User: The target is the transposase IS30-like HTH domain-containing protein from Bacillota.

Target sequence: MRRYKYITFQDRRTLAAAYERGERAADIAERLGVTVATVYRELKRGESTDGSGNVILDRNQRPAYSPVIAQQTVQASFKRRGRTTAESNAGA

Starting nanobody sequence: QVQLQESGGGLVQAGGSLRLSCVASGRTGSIAASVWFRQAPGKERKFVAAIMGGSTEYAESVKGRFTISRDNAKNTVHLQMNSLKPEDTAVYYCHSTFRGNIDDYWGKGTQVTVSS

Predicted structure:
């Protein structure tokens, strides 16, 4: 049975390495014990753009993912919005 | 504000086809990723298909039958569903993230019912 959990920085590093190798989001989700939705949410959080607003791509022609940027994005959103933390639902 | 609206659901016989659409309205940026989920009564929401950049991904149960695609000019995502089975009966939800927006969004869902 899969369980929802918070994404740690080490999980972000694991995601980054697997993603750079070209692994599918569903396989990464299984490896990390999270949902596919959580993986795609993380991938978006770790995106970056060039000076023209174009998304920077990795060598697999997918949006590049940075675990540092993702961590900063999540931390900044909590400070700026003051909202409840529902992004990694520990559910059930 | 951003709103997602699914359409294209309905009642169809087994073996038939449906095409779902998910249209984003409001002040959006470009779509970063879009994911279709489905939820049968009394069950958990399950992954169906995703598109991010040029890459697509499918759940094993729908692979070869469903095709996800994106129309960037219209901020619209489609799910073409062929060879439908009664097991595909569910409410289908789209989930999208947008560049320039920290939040992610869910649609309200569209019912798909496949009769034998």
């Amino acid at each position: 049975m899969r369980r929802y959990k918070y994404i740690t920085f080490q999980d972000r590093r694991t995601l980054a390495a697997a993603y750079e190798r070209g692994e599918r989001a569903a396989d990464i989700a299984e490896r990390l014990g999270v949902t596919v939705a959580t993986v795609y949410r993380e991938l978006k959080r770790g995106e970056s753009t060039d000076g023209s607003g174009n998304v920077i791509l990795d060598r697999n022609q997918r949006p590049a993912y940075s675990p540092v940027i993702a961590q900063q994005t999540v931390q900044a959103s909590f400070k700026r919005r003051g909202r409840t933390t529902a992004e990694s639902n520990a559910g059930a | 504000q951003v709103q997602l609206q699914e359409s294209g659901g309905g009642l169809v016989q087994a073996g038939g086809s449906l095409r779902l659409s998910c249209v984003a309205s409001g002040r959006t940026g470009s779509i970063a990723a879009s994911v279709w989920f489905r939820q049968a009564p009394g069950k958990e929401r399950k992954f169906v298909a995703a598109i991010m950049g040029g890459s697509t991904e499918y759940a094993e149960s729908v692979k070869g039958r469903f095709t996800i695609s994106r129309d960037n000019a219209k901020n619209t995502v489609h799910l073409q569903m062929n060879s439908l089975k009664p097991e595909d009966t569910a409410v289908y939800y789209c989930h999208s993230t947008f560049r320039g927006n920290i939040d992610d969004y869910w649609g309200k869902g569209t019912q798909v019912t496949v009769s034998s």

All structures and effects on binding here are computed by a structure prediction model, not measured. What does Glu57Leu do to the nanobody?

Model: It is expected to reduce affinity greatly. Glu57, in CDR2, lies against target residues Arg24, Ala25 and Ala26, hydrogen bonding to both alanine backbones and to the target's Tyr40. A leucine side chain cannot make these bonds, which probably explains why the mutant has no reliable pose.

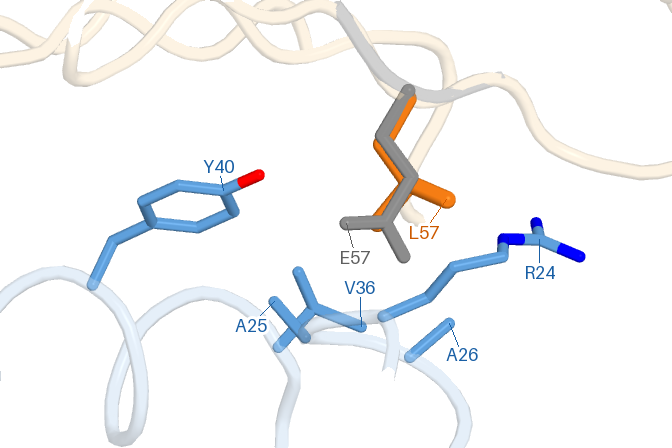
Glu57Leu overlaid on the earlier pose, with the old side chain gray, the new one orange, and target Arg24, Ala25, Ala26 and Tyr40 blue. In every panel, a dashed line is a polar contact in that particular model; some don't hold up in repeat predictions, and the text doesn't count them.

User: What about Ala50Gly/Ser55Arg?

Model: This mutant is a poorer predicted binder than the start. In CDR2, Ala50 touches target Tyr40 and Ser55 touches target Arg62. The new contacts are uncertain. Glycine removes a methyl group and arginine may repel Arg62, so either could be responsible.

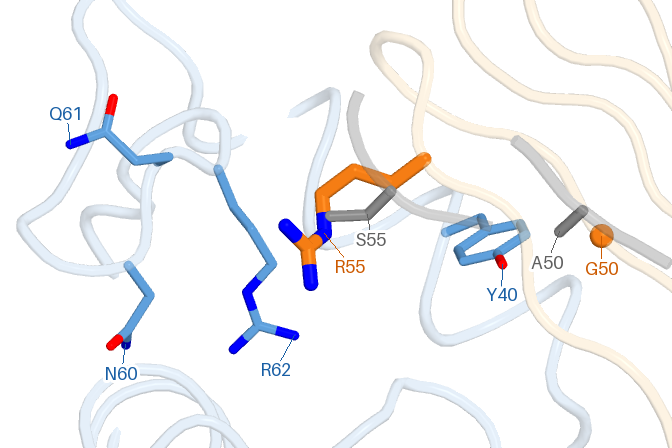
Ala50Gly/Ser55Arg with target Tyr40, Asn60, Gln61 and Arg62.

User: How does Glu57Pro fare?

Model: Computed binding goes down sharply, and no clear pose emerges. Like leucine, proline lacks the carboxylate that bonds to the target's backbone and Tyr40, suggesting that this position needs a hydrogen bond acceptor.

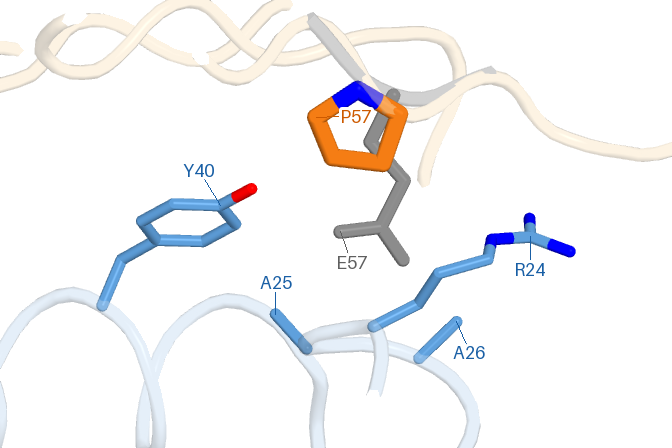
Glu57Pro on the earlier pose, with target Arg24, Ala25, Ala26 and Tyr40.

User: And Val35Glu/Tyr58Leu?

Model: The pair is predicted to be very damaging. Val35 in CDR1 rests on target Tyr40, while the backbone of Tyr58 in CDR2 bonds to target Arg24. The mutant cannot be placed reliably. Burying a charge beside Tyr40 is a plausible cause, though the two effects are not separated.

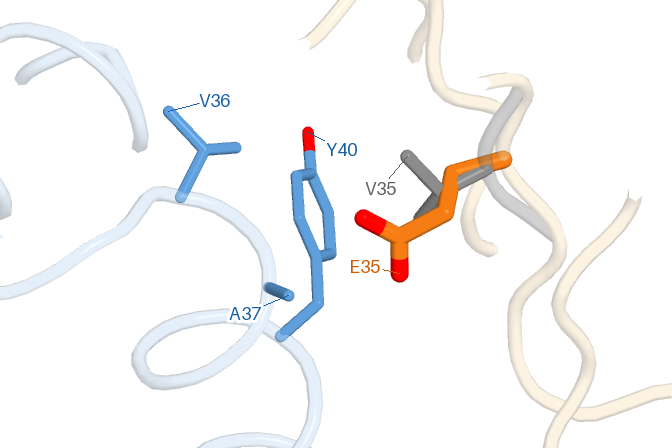
Val35Glu on the earlier pose, with target Val36, Ala37 and Tyr40.

User: What happens with Met52Glu/Ile102Tyr?

Model: It is expected to be a much weaker binder, with no settled pose. Met52 in CDR2 nestles among target Tyr40, Leu43, Glu47 and Pro63. Ile102 in CDR3 touches target Thr73 and Ser77, and its backbone bonds to target Lys44. Glutamate may suit the largely nonpolar patch poorly and repel Glu47, but the bulky tyrosine could also be at fault.

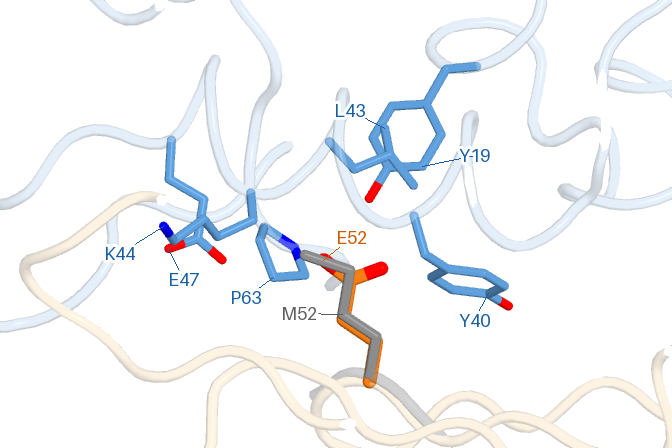
Met52Glu on the earlier pose, with target Tyr40, Leu43, Glu47 and Pro63.

User: What does Asp104Gln do?

Model: Predicted affinity falls steeply. Asp104 in CDR3 forms a salt bridge with target Arg41. Glutamine's placement is uncertain, but it is longer and neutral, so the lost charge pairing is the likely cost.

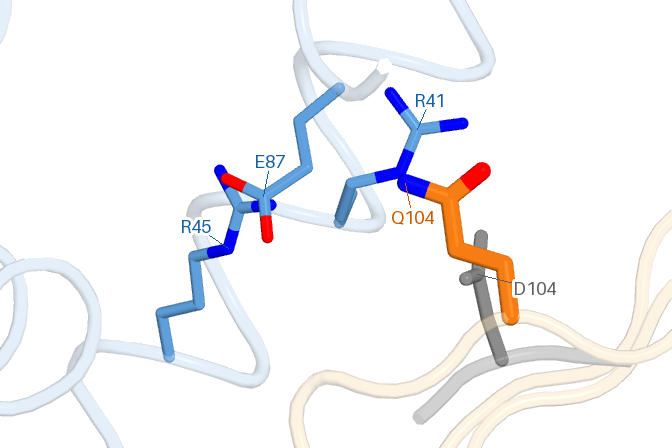
Asp104Gln on the earlier pose, with target Arg41, Arg45 and Glu87.

User: And Ile102Tyr alone?

Model: It is a far poorer predicted binder, so this mutation needs no help from Met52Glu to do harm. The ring may not fit where isoleucine meets target Thr73 and Ser77, although there is no dependable pose to show this.

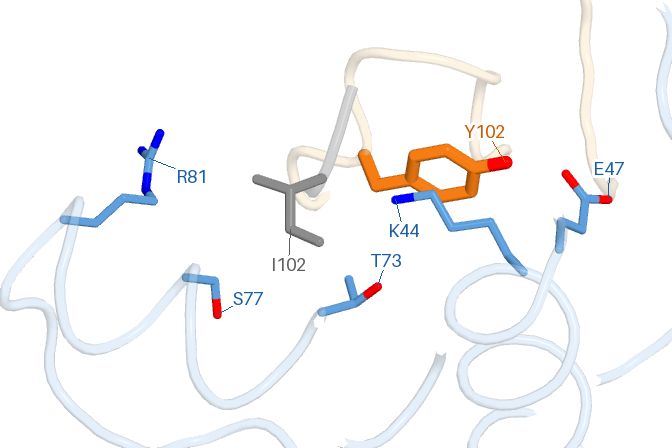
Ile102Tyr on the earlier pose, with target Lys44, Thr73 and Ser77.

User: How about Arg99Lys?

Model: Computed binding goes down. Arg99 in CDR3 makes a salt bridge with target Glu47 and leans on target Val55. Lysine's contacts are unresolved. Since it keeps the charge, arginine's reach or its broad hydrogen bonding group probably matters.

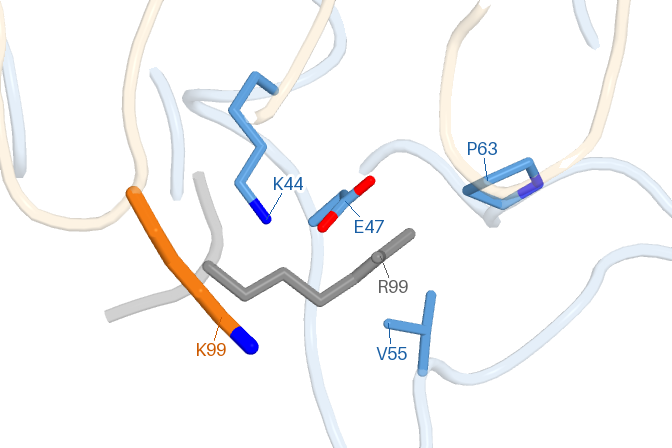
Arg99Lys with target Lys44, Glu47, Val55 and Pro63.

User: What is the effect of Ala32Lys?

Model: It is predicted to be highly damaging, and the start remains the running best. Ala32 in CDR1 sits against target Lys44. The mutant lacks a clear pose, perhaps because a long, positive side chain crowds and repels that lysine.

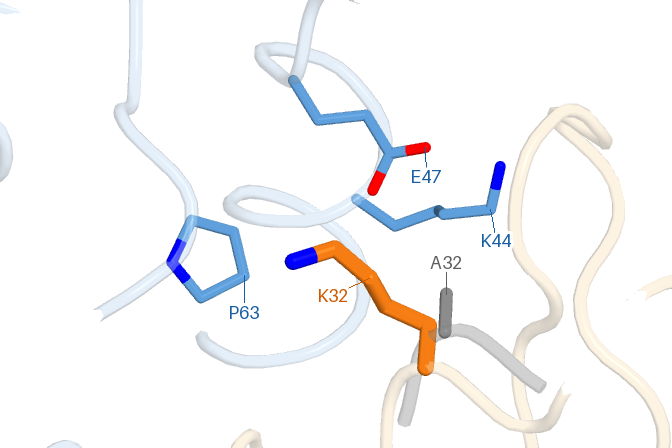
Ala32Lys with target Lys44, Glu47 and Pro63.

User: What about Ile102Asp?

Model: It is expected to enhance affinity, and this mutant becomes the running best. Asp102 keeps the contact with target Ser77 and trades the backbone bond to target Lys44 for a salt bridge with target Arg45. Elsewhere, binder Thr97 and Arg99 lose their packing against target Lys44 and Val55 respectively, and binder Lys63 is no longer near the like charge of target Arg24. A small acid seems to complement this basic stretch of the target.

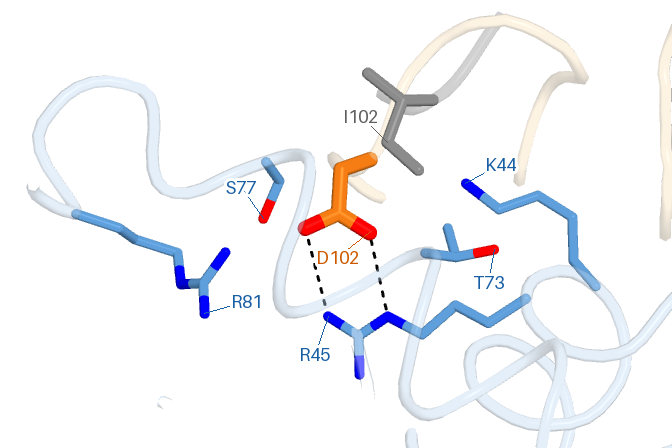
Ile102Asp with target Lys44, Arg45, Ser77 and Arg81.

User: With Asp102 in place, what does Ala33Lys do?

Model: Computed binding drops heavily. Ala33 in CDR1 lies against target Tyr40, where there is probably little room for a long, charged side chain. The mutant's own contacts cannot be assigned.

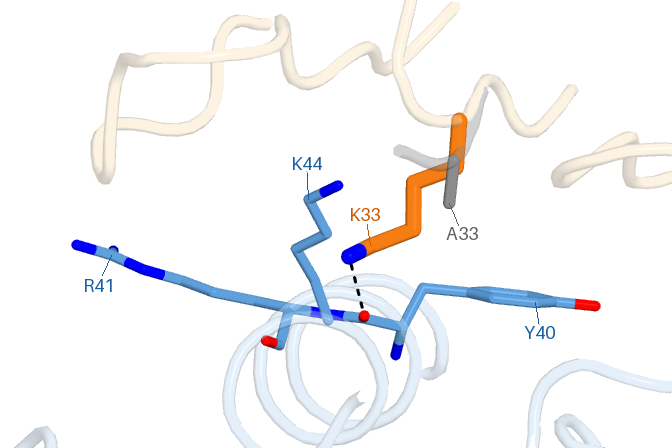
Ala33Lys with target Tyr40, Arg41 and Lys44.

User: And Asp102His?

Model: This is expected to be a weaker binder than the running best. Its pose is uncertain, but histidine has no negative charge to sustain the salt bridge with target Arg45, which may account for the decline.

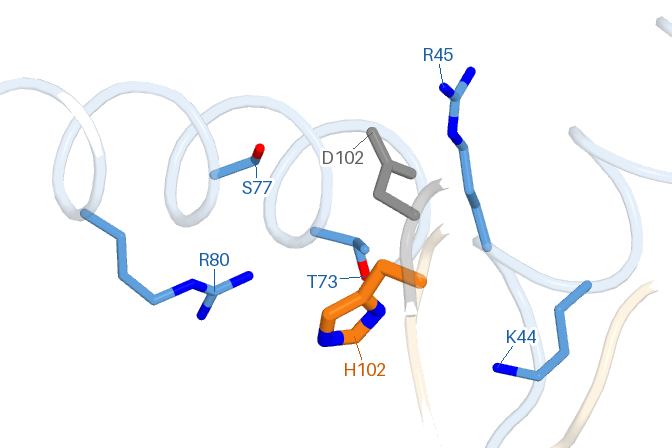
Asp102His with target Lys44, Arg45, Ser77 and Arg80.

User: How does Asp102Thr compare?

Model: It is expected to reduce affinity greatly, and gives no trustworthy pose. Threonine also gives up the charge pairing with target Arg45, so being small and polar appears insufficient. Aspartate is the most favored residue tried here, though charge alone does not explain the differences among the others.

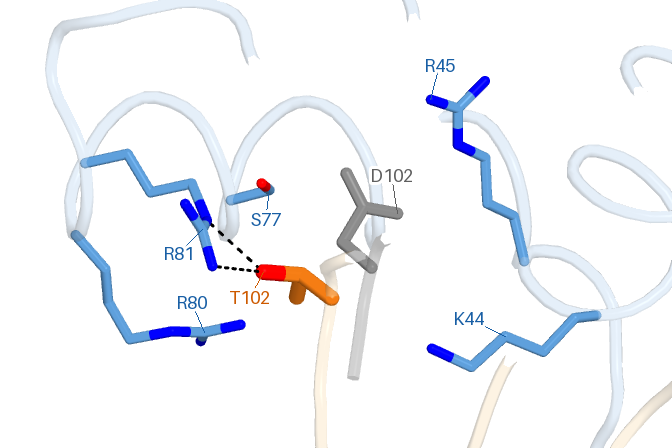
Asp102Thr with target Lys44, Arg45, Ser77 and Arg81.

User: What happens with His95Phe?

Model: The mutant is expected to be a much stronger binder, and Phe95 joins Asp102 in the running best. At this CDR3 position, both rings touch target Ala37. Binder Thr97 regains its packing against target Lys44, while binder Lys63 returns near target Arg24. The more hydrophobic ring may suit Ala37's methyl group better, but the contacts do not explain the size of the gain.

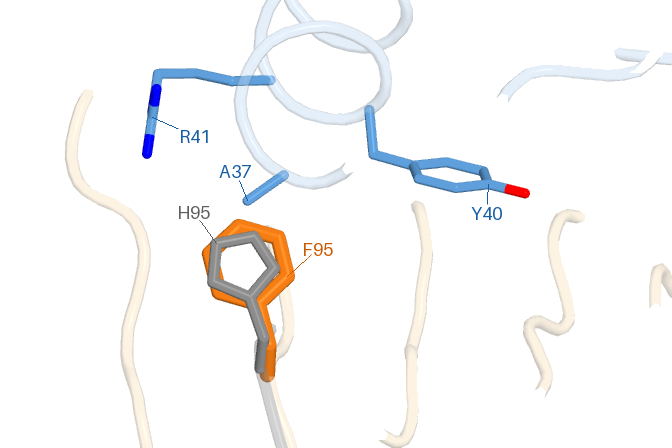
His95Phe with target Ala37, Tyr40 and Arg41.

User: And Phe95Pro?

Model: It is a far poorer predicted binder, without a well-defined pose. Proline removes the aromatic ring that covers target Ala37 and may distort the strand leading into CDR3, so nonpolar character alone seems not to be enough.

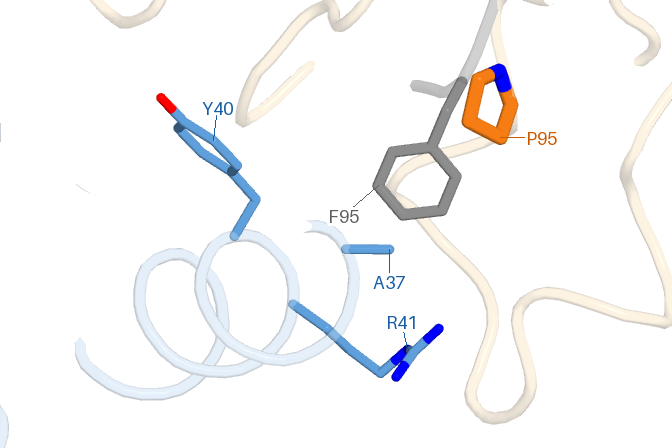
Phe95Pro on the earlier pose, with target Ala37, Tyr40 and Arg41.

User: What does Gly29Ser/Ser55Met do?

Model: The pair is predicted to be advantageous, and both mutations are kept. Position 29 in CDR1 makes no lasting target contact before or after. In CDR2, Met55 retains serine's contact with target Arg62 and also reaches target Tyr40. Binder Met52 exchanges a contact with target Tyr19 for one with Glu47, and binder Thr97 gains a hydrogen bond to target Lys44. Methionine's long, uncharged side chain plausibly adds useful packing, but neither mutation is tested alone, so neither can take the credit.

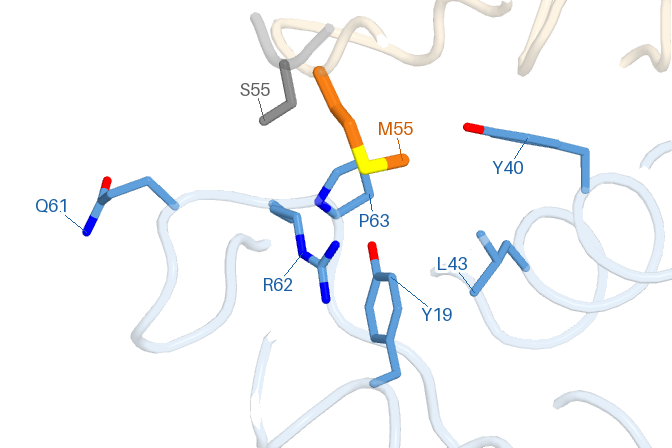
Ser55Met with target Tyr19, Tyr40, Arg62 and Pro63.

User: Which design comes out best overall?

Model: The nanobody carrying Gly29Ser/Ser55Met/His95Phe/Ile102Asp does. It is expected to be a much stronger binder than the start, and its interface is predicted with confidence.

Final sequence: QVQLQESGGGLVQAGGSLRLSCVASGRTSSIAASVWFRQAPGKERKFVAAIMGGMTEYAESVKGRFTISRDNAKNTVHLQMNSLKPEDTAVYYCFSTFRGNDDDYWGKGTQVTVSS

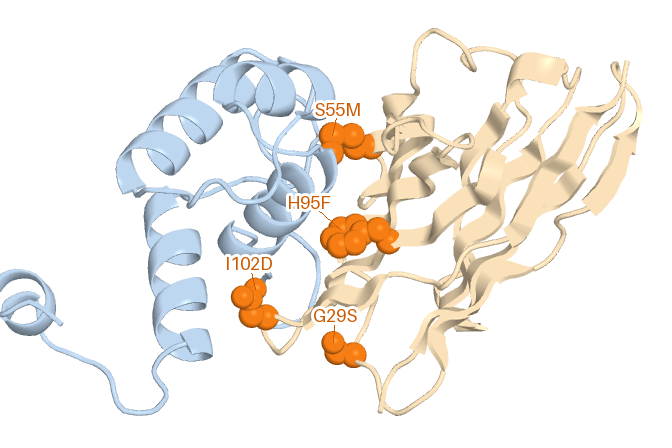
The final complex, with the target pale blue, the binder pale orange and the side chains that differ from the start as orange spheres.

User: What does this target want from a binder?

Model: The predictions favor nonpolar packing around the target's Val36, Ala37 and Tyr40. Binder Ala33, Val35, Ala50, Met52 and Met55 surround Tyr40, while binder Phe37, Phe47, Phe95 and Trp106 cover the Val36 and Ala37 patch. At position 95, phenylalanine is strongly preferred to histidine or proline.

Around that core, they favor matched polar groups. Binder Glu57 accepts hydrogen bonds from the target's Ala25 backbone and Tyr40. In CDR3, Asp102 pairs with target Lys44 and Arg45 in the final design, Asp104 with target Arg41, and Arg99 with target Glu47.

They disfavor lysine in place of the binder's small Ala32 or Ala33, and removing the acids at 57, 102 or 104. Even keeping the charge may not suffice, since lysine at 99 lowers computed binding.